Student: The target is YukD from Eubacteriales: MEKILAEISVPAIGKSYDVFLPKSITVAQAIRMLNQVFEGLNTEYFKDASEMFLCDKDNGVIYNPEEQIWETRITNGSKLLLI

The starting nanobody is: QVQLVESGGGPVEAGGSLRLSCAASGRTSGIRFMAWFRQAPGKEREFLSVLFLYSGYTSIADSVKGRFTMSRDPAKITVYLQMNGLKPEDTAVYYCAAFRYRSEGPISDPDFYDDWGQGTQVTVSS

The predicted pose of the binder on its target:
């Protein structure tokens, strides 16, 4: 499965993480996966993935949750906000 | 089916402060984030700030960072823009906008937003 490496900034935690995202999953699936990861890292982290967004940190683009990662401009080295 | 009503504009002297409000009514349950824009005479709408209702995350445009702050009422769909250190170049109509998510796009693009208020005039005298 092809993956990309992105830096995910998580304002709710106040930290950034380097995370591999499978290219063939949707943005919505990526948000759910990221929430599961961050729930495992921080016992006070609990977020409803359906209410959240992935956003490009540099240009402010909100990604469509129905698109697969490979269909977006998300690529290796992308800096993303999980908000 | 969503109505946005801005208030709190008016004349103010340079260096002064104003607090704008935007109250949302109608079918507000679908609103995901809200933003402030402004439009000076003869210019295009300028993005100022966004607030994501679920996360509370805000972003402020560089041109007003340090002077403007966006916030919300925790009990209702109302957002605020606190404007400090006002300058004559801040003279504009200030608009509130709301997004009911359906697409990809930059938060700074006015075409990205579904609902708009009628605007409130801010006039800063020197």
């Amino acid at each position: 499965m092809e993956k990309i490496l992105a830096e995910i900034s998580v304002p709710a935690i106040g930290k950034s993480y380097d995370v591999f995202l499978p290219k063939s999953i949707t943005v919505a699936q990526a948000i759910r996966m990221l929430n599961q990861v961050f729930e495992g890292l921080n016992t006070e982290y609990f977020k409803d993935a359906s209410e959240m967004f992935l956003c490009d940190k540099d240009n402010g683009v909100i990604y469509n949750p129905e698109e697969q990662i490979w269909e977006t401009r998300i690529t290796n080295g992308s800096k993303l906000l999980l908000i | 089916q969503v109505q946005l009503v801005e208030s709190g504009g008016g004349p103010v002297e340079a260096g002064g402060s104003l607090r704008l409000s935007c109250a949302a009514s109608g079918r507000t349950s679908g609103i995901r984030f809200m933003a402030w824009f402004r439009q000076a005479p003869g210019k295009e709408r300028e993005f100022l700030s966004v607030l994501f209702l679920y996360s509370g995350y805000t972003s402020i445009a560089d041109s007003v960072k340090g002077r403007f702050t966006m916030s919300r009422d925790p009990a209702k769909i109302t957002v605020y823009l606190q404007m400090n250190g006002l300058k004559p170049e801040d003279t504009a109509v200030y608009y509130c906008a709301a997004f009911r998510y359906r697409s990809e796009g930059p938060i700074s693009d006015p075409d990205f937003y579904d609902d708009w208020g009628q605007g409130t005039q801010v006039t800063v005298s020197s």

How does it sit?

Tutor: Every structure and binding effect here is computed, not measured. Numbering is sequential along each chain, not by an antibody scheme. Binder Arg32, Phe33 and Phe52 gather around target Phe53. In CDR2, Tyr54 lies against target Lys47, Asp48, Glu51 and Met52, while Tyr57 covers target Pro11, Leu81 and Ile83. CDR3 pairs its backbone with target Gly60 and Ile62.

Student: What does p.Gly105Thr do in the first round?

Tutor: It scores far below the parent, meaning the best design so far. Binder Gly105's backbone hydrogen bond to target Ile62 disappears, and binder Glu104 leaves target Val61 and Tyr63. A branched side chain may distort this stretch of CDR3.

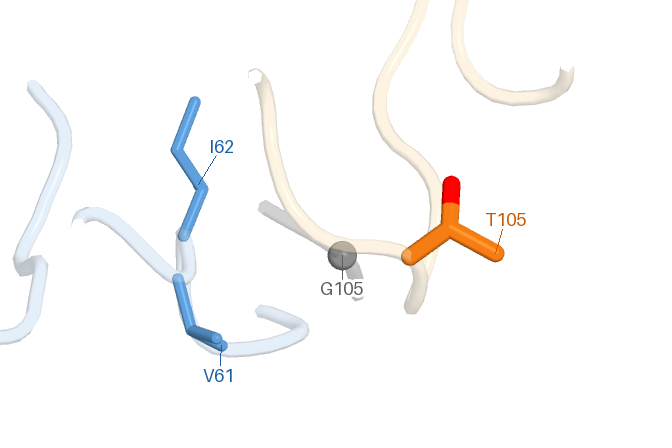
Mutation p.Gly105Thr beside target Val61 and Ile62, with the old residue gray, the new orange and the target blue. Here and below, any dashes link polar atoms that lie close in one sampled model; the text goes by what most predictions agree on, which may be fewer bonds.

Student: And p.Phe52Tyr/p.Ser55Thr, in CDR2?

Tutor: Predicted affinity is lower. Binder Tyr52 gains a hydrogen bond to target Glu51's backbone but loses phenylalanine's contact with target Ile62. Binder Thr55, like serine, only grazes the surface. Neither mutation can be blamed alone.

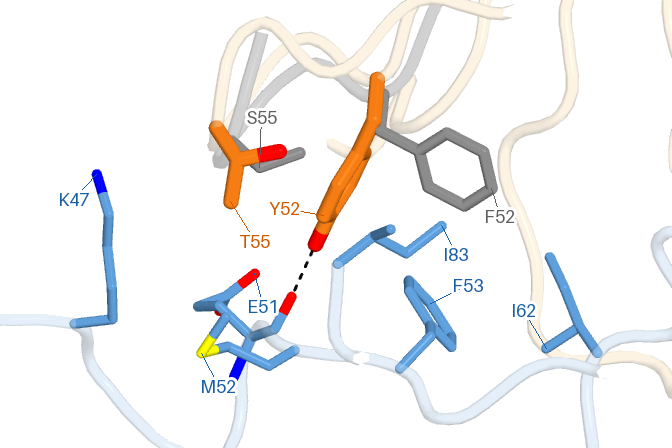
Mutations p.Phe52Tyr/p.Ser55Thr near target Glu51, Phe53, Ile62 and Ile83.

Student: What about p.Gly105Ala/p.Phe112Leu?

Tutor: The pair is predicted to impair binding. Alanine keeps the backbone bond to target Ile62, but the smaller leucine no longer reaches that residue, and binder Ile107 stops resting against target Gly60. Either mutation could be responsible.

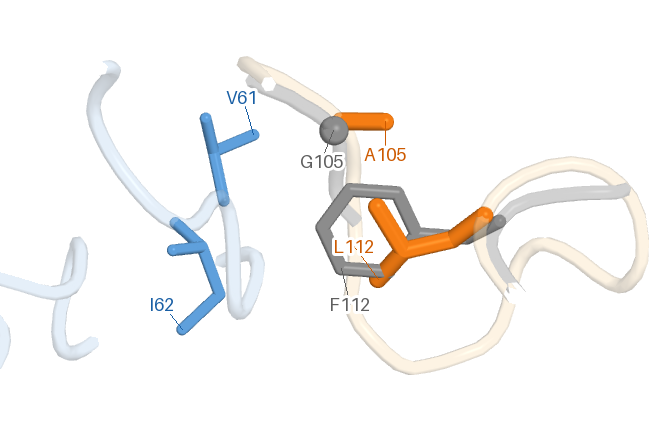
Mutations p.Gly105Ala/p.Phe112Leu with target Val61 and Ile62.

Student: How does p.Ser55Phe/p.Pro106His fare?

Tutor: It is far inferior by the score. The serine skims target Ile83, and the proline target Asn59 to Val61. With both enlarged, the nanobody cannot be placed reliably, so contacts offer no explanation.

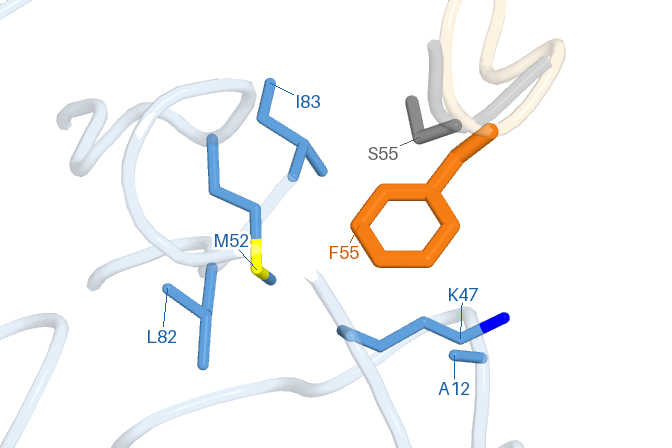
Mutation p.Ser55Phe near target Lys47, Met52 and Ile83.

Student: And p.Pro106Arg?

Tutor: It is predicted to improve binding and becomes the parent. Where proline only brushes the surface, arginine hydrogen-bonds to target Asn59's backbone and lies against target Val61. Its long stem and polar tip probably suit this loop. Binder Arg32 also gains a bond to target Glu51's backbone.

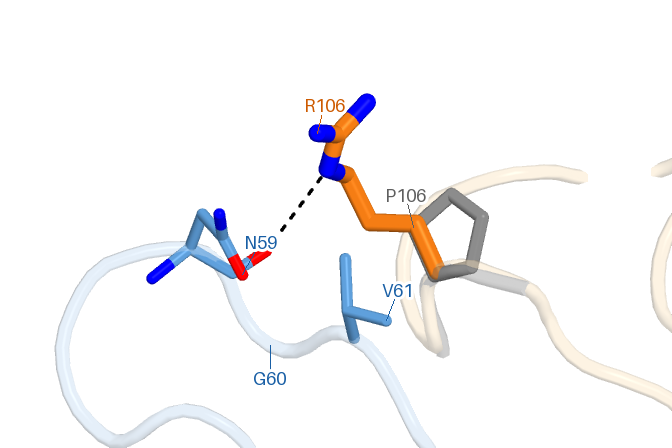
Mutation p.Pro106Arg beside target Asn59, Gly60 and Val61.

Student: What happens with p.Gly105Gln?

Tutor: Predicted affinity is much lower. The backbone bond to target Ile62 survives, so the contacts do not explain it. Perhaps this position needs glycine's small size or unusual backbone freedom.

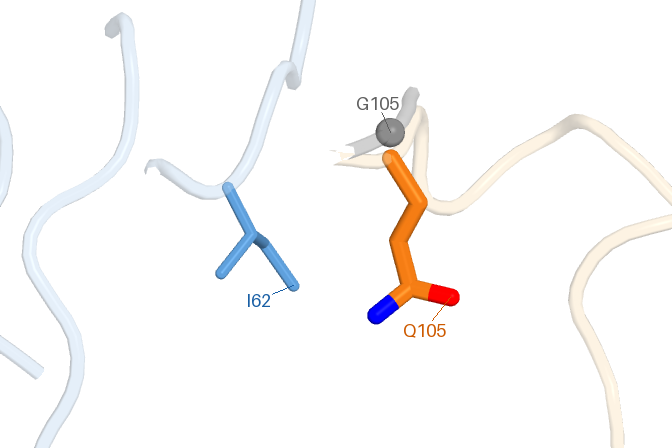
Mutation p.Gly105Gln with target Ile62.

Student: And p.Phe52Ile/p.Ile107Asn?

Tutor: That scores far below the parent. Both original residues touch target Ile62, and the phenylalanine also meets target Phe53 and Ile83. The variant has no trustworthy placement, so lost hydrophobic packing is only a guess.

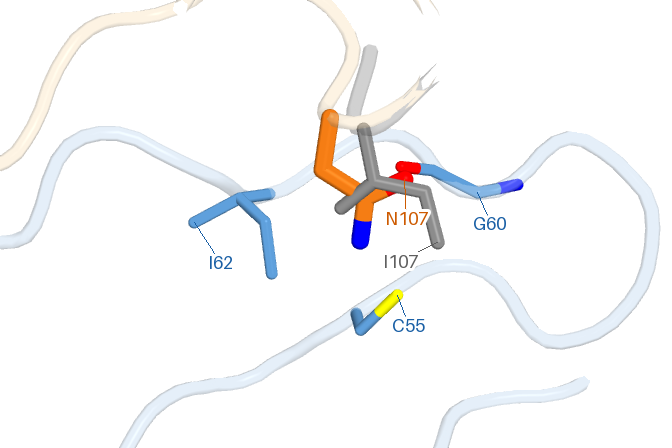
Mutation p.Ile107Asn, laid onto the parent's pose, near target Cys55, Gly60 and Ile62.

Student: What does p.Arg32Tyr do in CDR1?

Tutor: It is predicted to be neutral, and the parent stays. Tyrosine keeps the contact with target Phe53 but gives up arginine's salt bridge to target Glu51 and its bonds to the target backbone. Binder Arg102 picks up target Met52 and Phe53, possibly compensating.

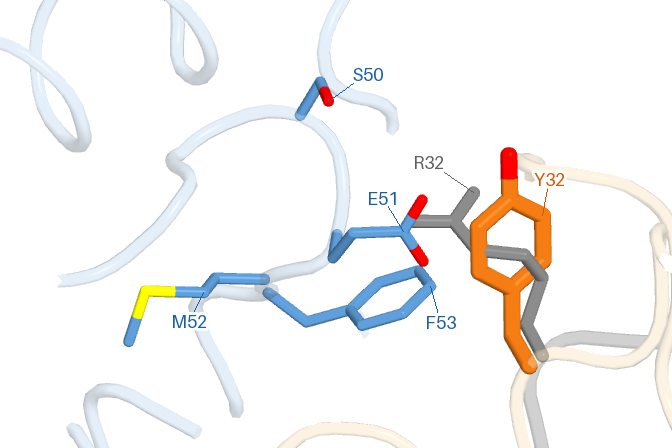
Mutation p.Arg32Tyr beside target Ser50, Glu51 and Phe53.

Student: How about p.Arg106Asp?

Tutor: It is inferior by the score. Aspartate loses the bond to target Asn59 and the packing against target Val61. It is probably too short, and it cannot donate a hydrogen bond to a backbone carbonyl.

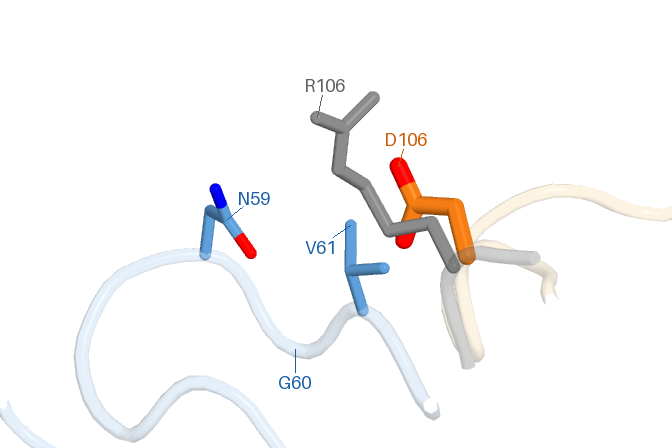
Mutation p.Arg106Asp near target Asn59, Gly60 and Val61.

Student: And p.Ile107Ser?

Tutor: This is predicted to be deleterious. Isoleucine covers target Gly60 and Ile62 and pairs its backbone with the former; serine hardly reaches either. A bulky nonpolar side chain may hold that backbone bond in place.

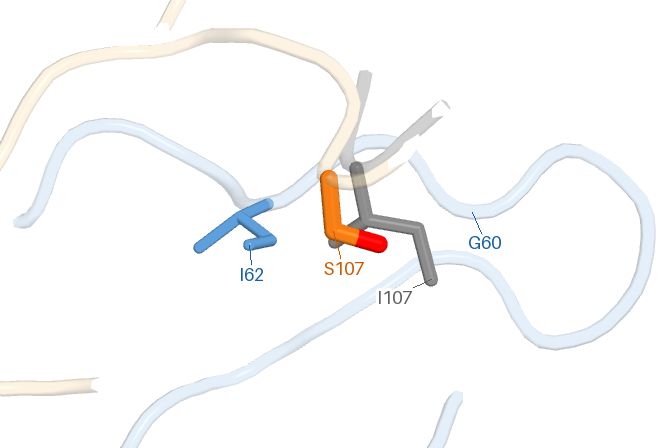
Mutation p.Ile107Ser with target Gly60 and Ile62.

Student: What comes of p.Arg32Tyr/p.Tyr54Gly?

Tutor: Predicted affinity is far lower. Binder Tyr32 rests on target Glu51 and Phe53, but glycine gives up binder Tyr54's broad packing and its bond to target Asp48's backbone. Since p.Arg32Tyr alone scores level with this parent, the glycine is the likely cause.

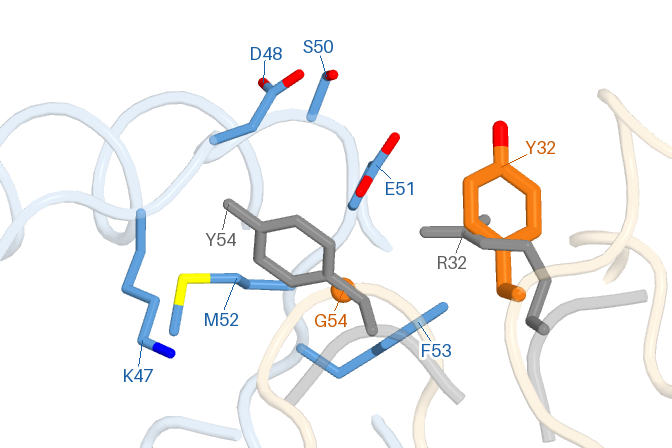
Mutations p.Arg32Tyr/p.Tyr54Gly near target Lys47, Asp48, Glu51 and Phe53.

Student: And p.Glu104Gly/p.Ile107Met?

Tutor: The pair scores above the parent, and both are carried forward. Glycine sheds glutamate's packing against target Val61 and Tyr63, but also removes a negative charge near target Glu67. Methionine preserves isoleucine's contacts, and binder Phe33 now reaches target Ile62. Less repulsion or a better nonpolar fit could explain it; this round cannot separate them.

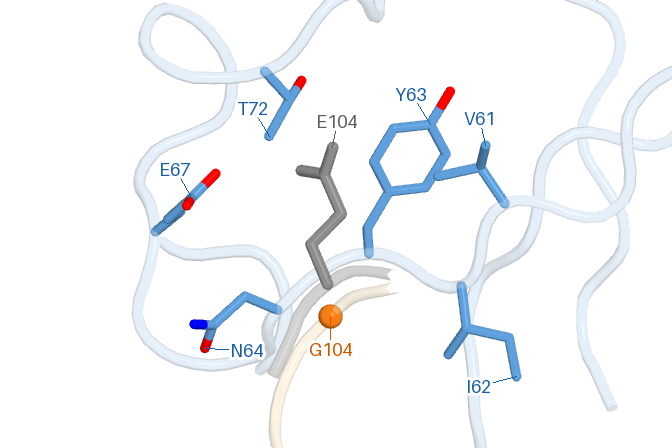
Mutation p.Glu104Gly beside target Val61, Tyr63, Asn64 and Glu67.

Student: What does p.Arg32Tyr do on this parent?

Tutor: It scores about the same and is not kept. The ring lies against target Glu51 and Phe53, while binder Arg102 gains contacts with target Ala49, Ser50 and Phe53. Again the salt bridge looks dispensable.

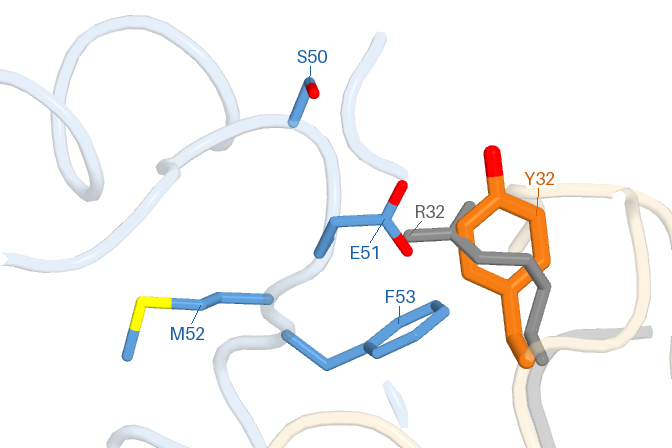
Mutation p.Arg32Tyr with target Ser50, Glu51 and Phe53.

Student: And p.Tyr54Gly alone?

Tutor: It is predicted to impair binding greatly. Without the ring, this position has no lasting target contact, and binder Ser55 loses a hydrogen bond it makes in the parent to target Ile83's backbone. The tyrosine appears to anchor CDR2.

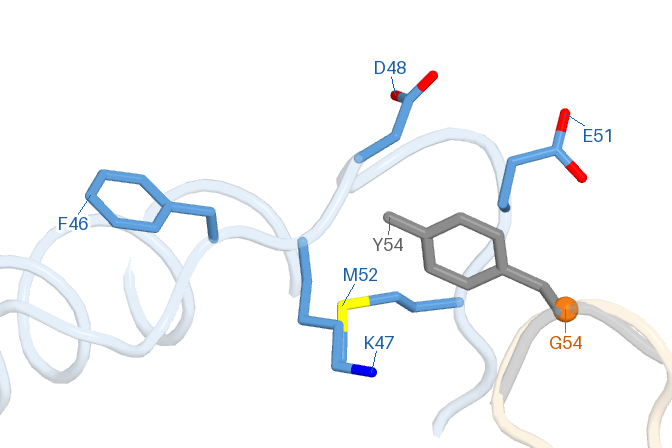
Mutation p.Tyr54Gly near target Lys47, Asp48, Glu51 and Met52.

Student: What about p.Tyr54Gly/p.Ser103Val?

Tutor: It scores far below the parent. The glycine merely grazes target Lys47, and binder Ser55's bond goes again. Valine in CDR3, like the serine it replaces, only skims target Asn64 and offers no evident compensation.

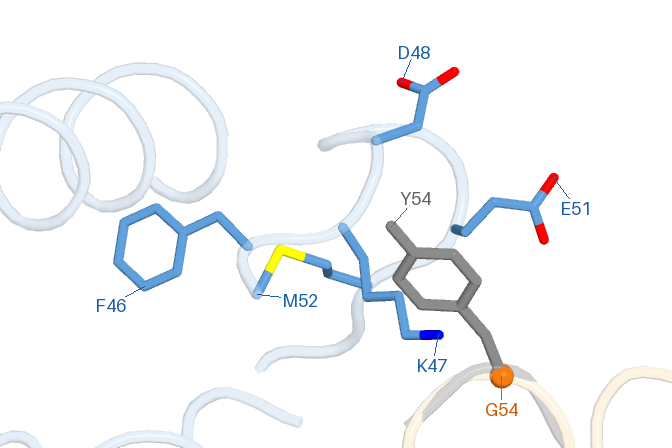
Mutation p.Tyr54Gly beside target Phe46, Lys47, Asp48 and Met52.

Student: And p.Tyr54His?

Tutor: Predicted affinity is lower, though the drop is smaller than with glycine. Histidine keeps the bond to target Asp48 and the contact with target Glu51, but lets go of target Lys47 and Met52, and binder Ser55's bond is lost. The smaller ring seems to do only part of tyrosine's job.

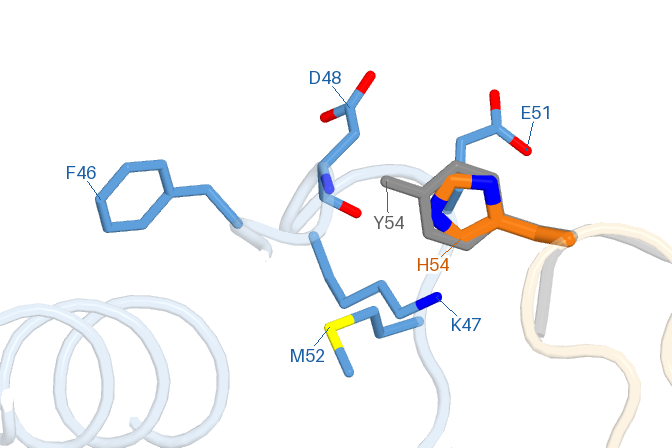
Mutation p.Tyr54His with target Lys47, Asp48, Glu51 and Met52.

Student: Which design comes out best?

Tutor: The one carrying p.Glu104Gly/p.Pro106Arg/p.Ile107Met, which is superior to the start by the score and has a confidently predicted interface: QVQLVESGGGPVEAGGSLRLSCAASGRTSGIRFMAWFRQAPGKEREFLSVLFLYSGYTSIADSVKGRFTMSRDPAKITVYLQMNGLKPEDTAVYYCAAFRYRSGGRMSDPDFYDDWGQGTQVTVSS

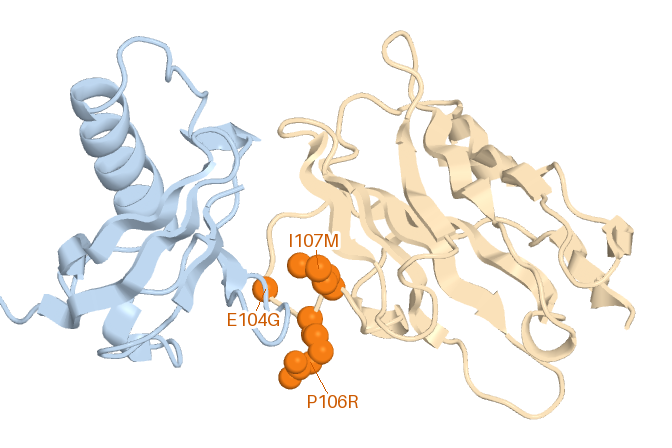
The final complex, with the target pale blue, the binder pale orange and the mutated side chains as orange spheres.

Student: So what does this target want from a binder?

Tutor: The predictions favor nonpolar cover over target Phe53, Ile62 and Ile83, supplied by binder Phe33, Phe52, Tyr57, Phe99 and Phe112, though none of these is tested alone. They also favor tyrosine at binder position 54, combining broad packing with a bond to the target backbone.

In CDR3 they favor glycine at 105, a long hydrogen-bond donor such as arginine at 106, and a sizeable nonpolar residue at 107. Dropping the acid at 104 may help, while CDR1 position 32 accepts arginine or tyrosine. They argue against giving the binder a side chain at 105, a smaller residue at 54, aspartate at 106 or a small polar residue at 107.